Side-chain recognition between a minibinder and a 2'-5' RNA ligase family protein

The target, a 2'-5' RNA ligase family protein from unclassified Candidatus Gracilibacteria, or possibly one domain of it: MNFTSHFVGISLKVELFENIFEKIKNIFGKNLQKIIELQSMDSLHITLYYLPKKLKNSDFQKIEKIISEIDIDFGKINVKELNYFGKNIAYLSFENTEQLDKINNIFKNNFPKYNEIIDNSYNNFIAHTTIFKIKNYKKFLEHKAKVEKIFSEEISKLTKENIFGNIHIYAVSSNTSPEFQKIIK

The starting binder, 65 residues long: LLGYTPEELEKHFWDIKFASLENGWKPAEFFNPEDPDDRLLLELFKQFMMRHFPDFEEEMLYNGL

The site spans several target strands and neighboring loops. The strands present aromatic Phe7 and Tyr50 with polar His45 and Thr47, as well as Phe85, Asn88, Ile89, Thr130 and Lys133. The loops add Gln39, Gly86, Lys87 and Tyr122. The binder meets this surface mainly with its first helix and the following loop. Every structure and every effect on binding described here is computed, not measured. Each candidate is made from, and compared with, the parent sequence, meaning the best design so far.

Candidate 1. D15H+N23H+E29D changes three polar contacts. In the first helix, Asp15 lies against target Phe85 and hydrogen-bonds to Tyr122, while Asn23 bonds to target Gln39. In the loop, Glu29 forms a salt bridge with target Lys133. The candidate ranks lower. His23 and Asp29 preserve those interactions, but His15 lacks the bond to Tyr122, and binder Glu10 comes near the like charge of target Asp119. Either change may contribute, though no substitution is tested alone.

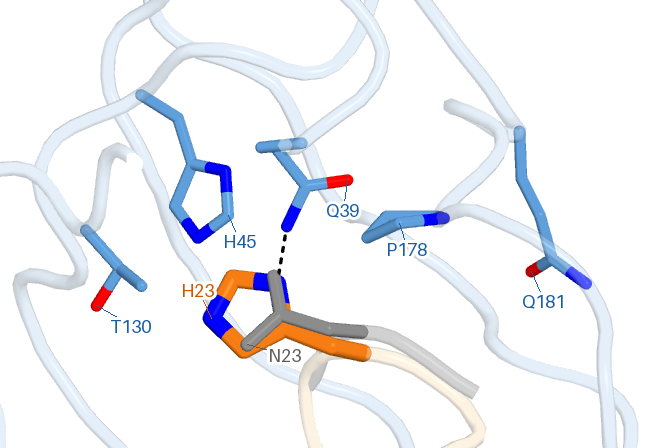
N23H near target Gln39, His45 and Thr130, with the old side chain in gray, the new one in orange and target residues in blue. Dashes in these pictures mark polar contacts in a single prediction; the description keeps to bonds found in a majority of the models.

Candidate 2. F30W enlarges a loop residue that rests on target Asn88, Ile89 and Lys133 and bonds to Asn88 through its backbone. The substitution is predicted to impair binding. The complex cannot be modelled reliably, so a poor fit of the larger indole ring is only a conjecture.

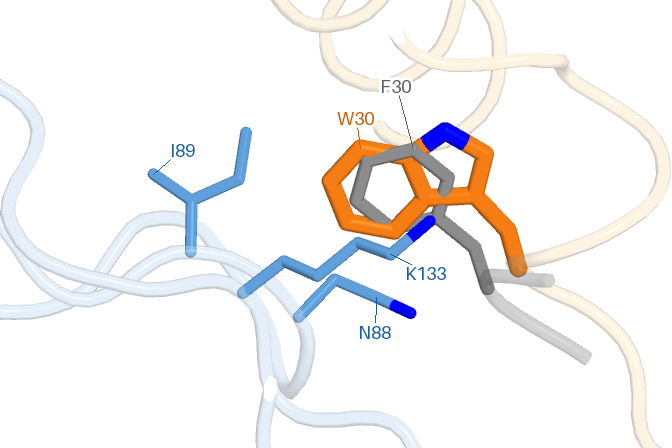
F30W beside target Asn88, Ile89 and Lys133.

Candidate 3. W25E puts an acid in place of the loop tryptophan that hydrogen-bonds to target Glu37 and covers Thr130, Phe132 and Lys133. It comes out far behind in the prediction, with no dependable placement on the target. Glutamate offers neither a broad ring nor a hydrogen-bond donor, and Glu37 may also repel it.

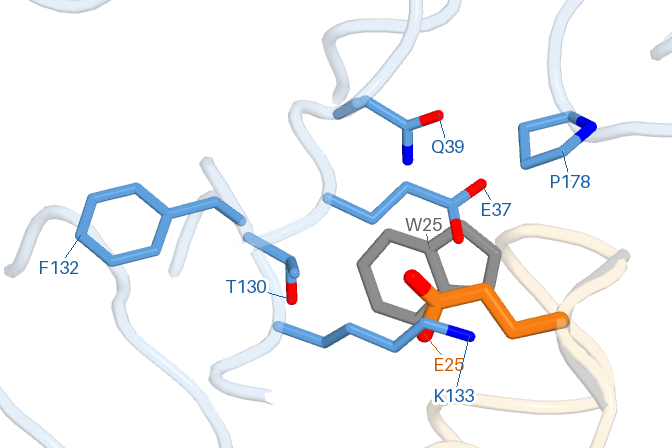
W25E, superimposed on the parent pose, near target Glu37, Thr130, Phe132 and Lys133.

Candidate 4. L2G+D15H+E34D alters two loop residues that have no steady target contact, along with Asp15, the partner of target Phe85 and Tyr122. This candidate is predicted to bind more tightly and becomes the parent sequence. His15 lies against both aromatic rings and hydrogen-bonds to Tyr122, Gly2 grazes target Lys87, and Asp34 makes no lasting contact. An imidazole plausibly suits this spot by combining a flat face with polar atoms. However, D15H also appears in candidate 1, without that bond, so its contacts depend on context and it cannot take sole credit.

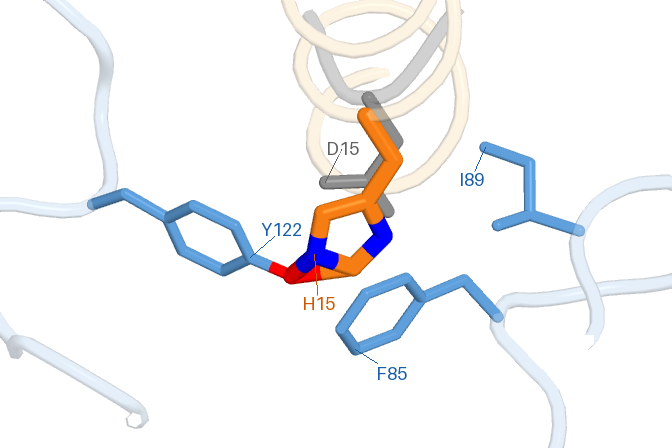
D15H among target Phe85, Ile89 and Tyr122.

Candidate 5. F30A removes the ring that sits on target Asn88, Ile89 and Lys133. It is predicted to destabilize the complex. Ala30 keeps its backbone bond and contact with Asn88 but reaches neither of the others, and binder Trp25 loses its bond to target Glu37. The phenyl ring probably both covers nonpolar surface and helps position the loop.

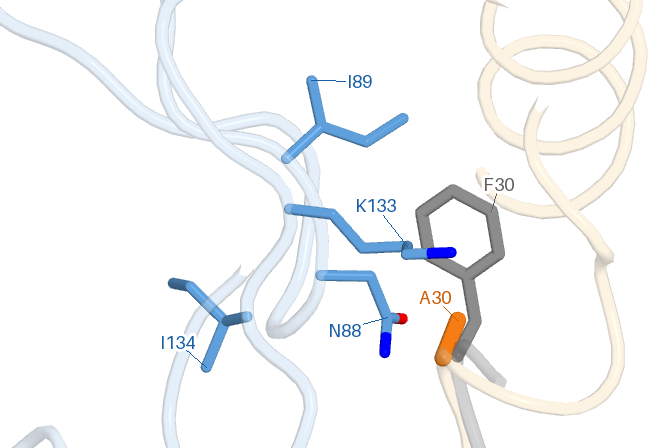
F30A with target Asn88, Ile89, Lys133 and Ile134.

Candidate 6. H12Y exchanges rings at a first-helix position that touches target Gly86 and Asn88 and hydrogen-bonds to the latter. The candidate ranks far lower. Tyr12 makes the same contacts, so they do not explain the result. Elsewhere, binder Asp35 loses a salt bridge to target Lys138 and binder Asn63 loses a backbone bond to target Asn175, while binder Asp38 gains a bridge to target Lys87. The larger ring may shift how the binder sits.

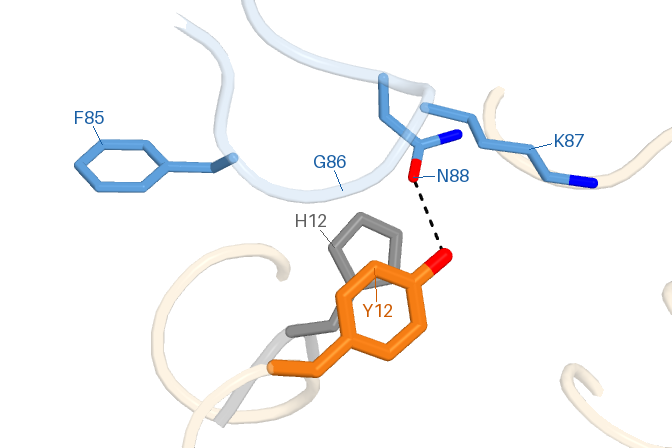
H12Y beside target Phe85, Gly86, Lys87 and Asn88.

Candidate 7. P36E replaces a second-helix proline that has no consistent contact with the target. Predicted binding is essentially unchanged, and the substitution is not kept. Glu36 likewise finds no partner, which probably explains the tolerance, although binder His12 gains a bond to the backbone of target Phe85.

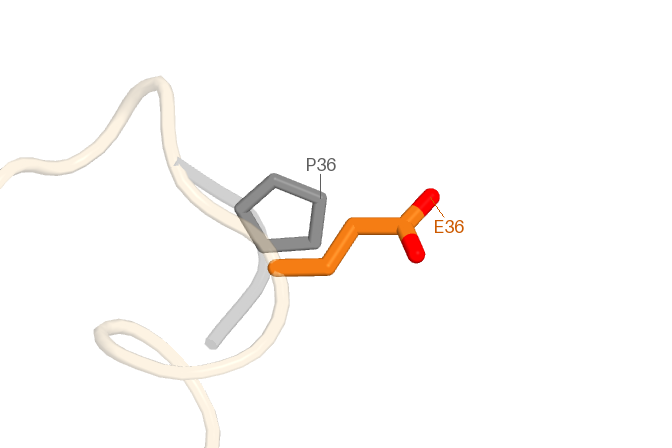
P36E, with no target residue near enough to be drawn.

Candidate 8. F18Q+L21Q+E29M affects both helix and loop. Phe18 leans on target Tyr50 and Ile118, Leu21 touches target Ser5 and makes a backbone bond to it, and Glu29 pairs with target Lys133. Much weaker binding is predicted, and no reliable arrangement emerges. Giving up two hydrophobic side chains and a salt bridge is a likely cause, but their shares cannot be separated.

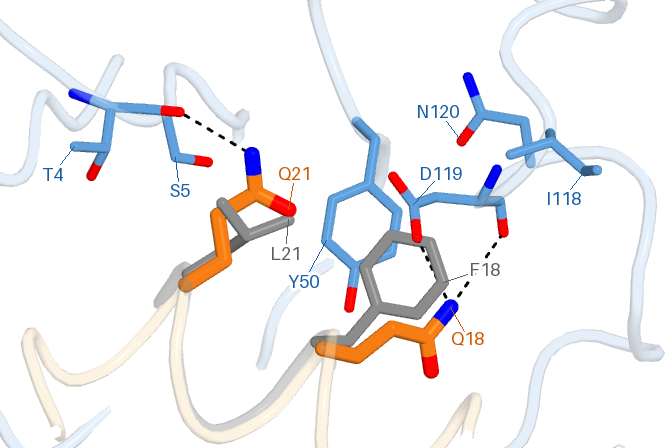
F18Q and L21Q near target Thr4, Ser5, Tyr50 and Ile118.

Candidate 9. Y4T+F18L+E22R changes Tyr4, which brushes target Gly86 and Lys87, and Phe18, which meets target Tyr50 and Ile118. It also reverses the charge of helical Glu22, which lies against target Phe7 and Tyr50 and hydrogen-bonds to His45, Thr47 and Tyr50. The combination is predicted to impair binding severely. Arg22 retains the packing but none of these bonds, Leu18 reaches only Tyr50, and Thr4 loses contact. Arginine cannot accept hydrogen bonds as a carboxylate does, which may account for much of the loss.

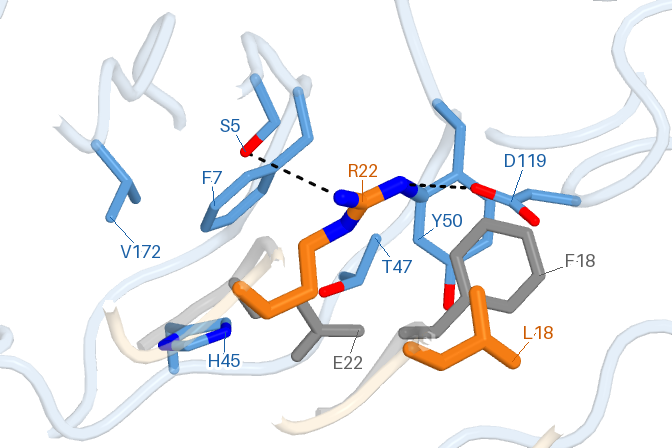
E22R and F18L with target Phe7, His45, Thr47 and Tyr50.

Candidate 10. E22H+W25D+N32S replaces the glutamate bonded to target His45, Thr47 and Tyr50, the tryptophan lying on target Thr130 and Lys133, and a loop asparagine that skims target Lys135 and Asn136. It falls far behind in the prediction. Its position on the target is uncertain, but disturbing the polar network and the tryptophan's packing together is a plausible cause.

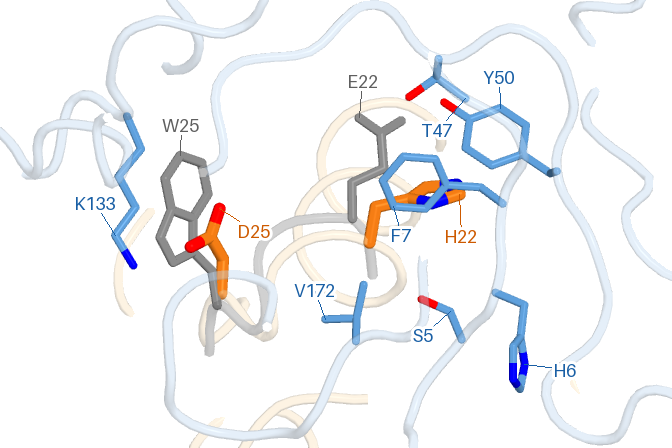
E22H and W25D, superimposed on the parent pose, near target Phe7, Thr47, Tyr50 and Lys133.

Candidate 11. E22Q+E29M+N63T neutralizes Glu22, the partner of target His45, Thr47 and Tyr50, and Glu29, the partner of target Lys133. It also changes third-helix Asn63, which has a backbone bond to target Asn175. The set is predicted to destabilize the complex greatly, leaving no trustworthy contacts to inspect. Glutamine nearly matches glutamate in shape, so charge may matter at position 22, although the other substitutions confound that reading.

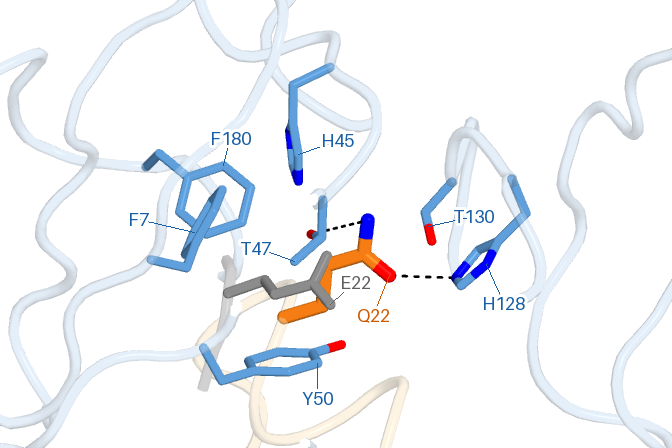
E22Q among target Phe7, His45, Thr47 and Tyr50.

Candidate 12. S20A removes a hydroxyl from a first-helix residue with no regular target partner. The candidate ranks about level with the parent sequence, which stays in place. Ala20 also makes no steady contact. Binder Asn63 loses its bond to target Asn175, suggesting that this peripheral bond counts for little.

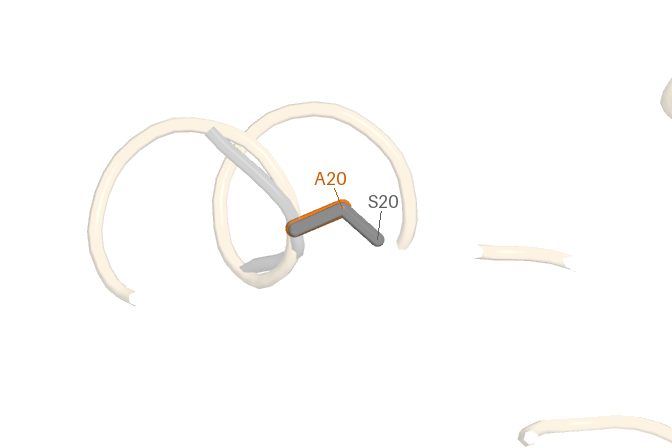
S20A, with no target residue within drawing range.

Candidate 13. F18I+E22T+N23Q alters three helix residues: Phe18 on target Tyr50 and Ile118, Glu22 bonded to target His45, Thr47 and Tyr50, and Asn23 bonded to target Gln39. It is predicted to bind far more weakly, and the modelled complex is too uncertain to interpret. Threonine is probably too short to replace glutamate, and two beta-branched residues may also weaken the helix.

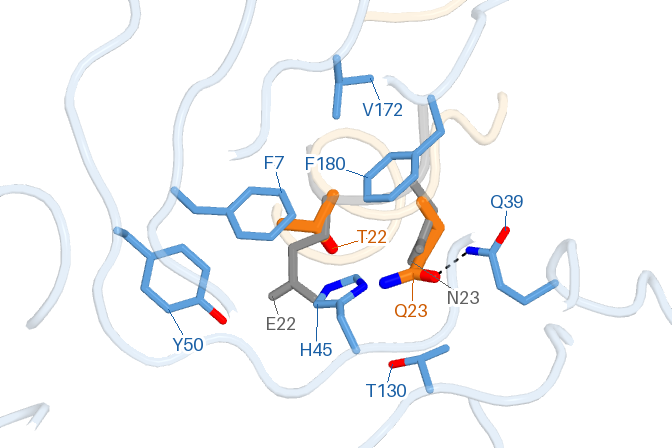
E22T and N23Q near target Phe7, Gln39, His45 and Tyr50.

Candidate 14. H12Y+H15E+E22D changes His12 at target Gly86 and Asn88, His15 at target Phe85 and Tyr122, and Glu22 at target His45, Thr47 and Tyr50. The candidate ranks lower. Tyr12 keeps only Asn88, whereas Glu15 preserves its predecessor's contacts. Asp22 still bonds to Thr47 and Tyr50, with a backbone bond to His45. The setback is smaller than in the other candidates altering position 22, consistent with a benefit from keeping the carboxylate. Why it is also smaller than with H12Y alone is unclear.

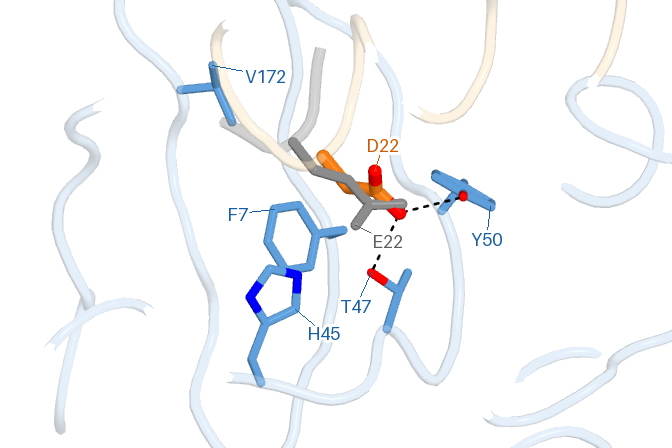
E22D with target Phe7, His45, Thr47, Tyr50 and Val172.

Candidate 15. E29T+F30L+N63E replaces the acid paired with target Lys133, the ring on target Asn88, Ile89 and Lys133, and the residue with a backbone bond to target Asn175. It comes out behind in the prediction. Thr29 trades the salt bridge for a hydrogen bond, Leu30 misses Ile89, and Glu63 keeps the backbone bond. As with F30A, binder Trp25 loses its bond to target Glu37, again suggesting that a smaller residue 30 supports the loop less well.

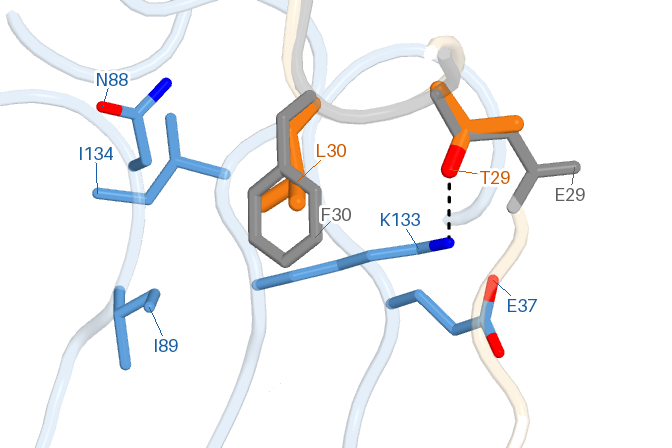
F30L and E29T beside target Glu37, Asn88, Ile89 and Lys133.

Candidate 16. H12N puts a small amide where the imidazole touches target Gly86 and bonds to Asn88. The substitution is predicted to improve binding and joins the parent sequence. Asn12 keeps the bond to Asn88 and adds one to the backbone of Gly86, while binder Ile16 now settles against target Asn88. A compact polar group probably lets the helix approach more closely, which would also fit the poor showing of tyrosine.

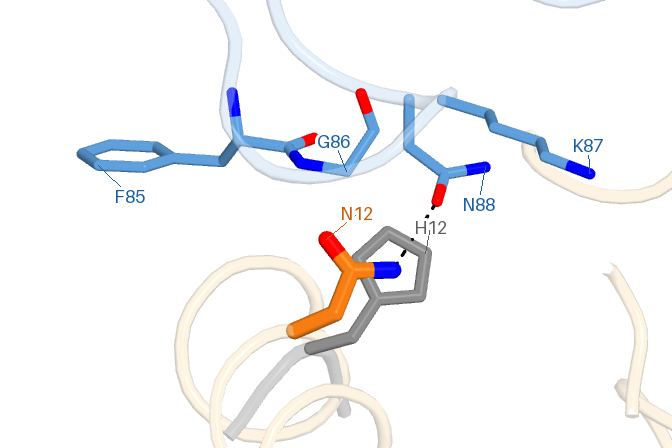
H12N beside target Phe85, Gly86, Lys87 and Asn88.

Candidate 17. I16F enlarges the first-helix residue resting on target Asn88. The candidate ranks far lower. Phe16 still touches Asn88, but binder Asn12 loses its bond to that residue, and binder Gly2 and Tyr4 lose hydrogen bonds to target Lys87. The ring seems to wedge this part of the interface apart.

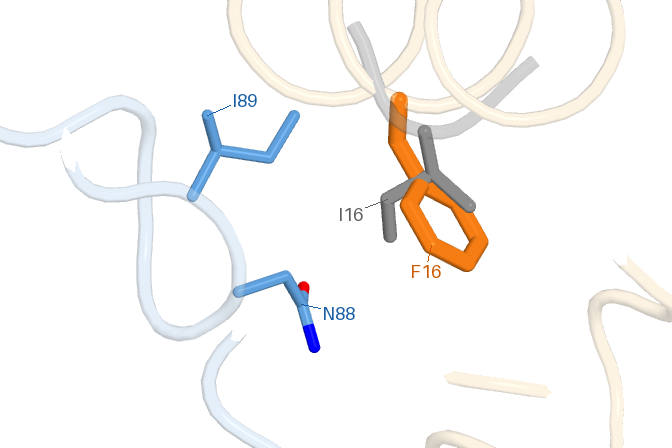
I16F next to target Asn88 and Ile89.

The best design is candidate 16, which carries L2G+H12N+D15H+E34D, ranks far higher than the start and has a confidently predicted interface: LGGYTPEELEKNFWHIKFASLENGWKPAEFFNPDDPDDRLLLELFKQFMMRHFPDFEEEMLYNGL

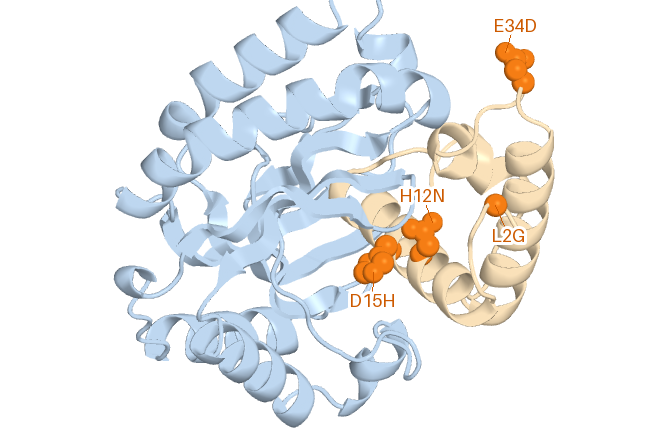
The final complex, with the target in pale blue, the binder in pale orange and side chains that differ from the start as orange spheres.

For this target, the predictions favor a helix that presents Glu22 to the hydrogen-bonding groups of target His45, Thr47 and Tyr50, with binder Phe18 against Tyr50 and its hydrophobic neighbors. Both preferences are inferred from combined substitutions. Single substitutions support a small polar residue at position 12, bonding to target Gly86 and Asn88, and isoleucine over phenylalanine at 16. Binder His15 fits against target Phe85 and Tyr122, although its own contribution is unresolved.

In the binder's following loop, the predictions favor Trp25 over target Thr130 and Lys133, Phe30 reaching target Ile89 and, less certainly, Glu29 paired with target Lys133. They disfavor bulky rings at 12 and 16, loss of the carboxylate at 22, an acid at 25, and either a larger or a smaller side chain at 30. The substitutions tried at 20 and 36, which lack steady target contacts, make little predicted difference.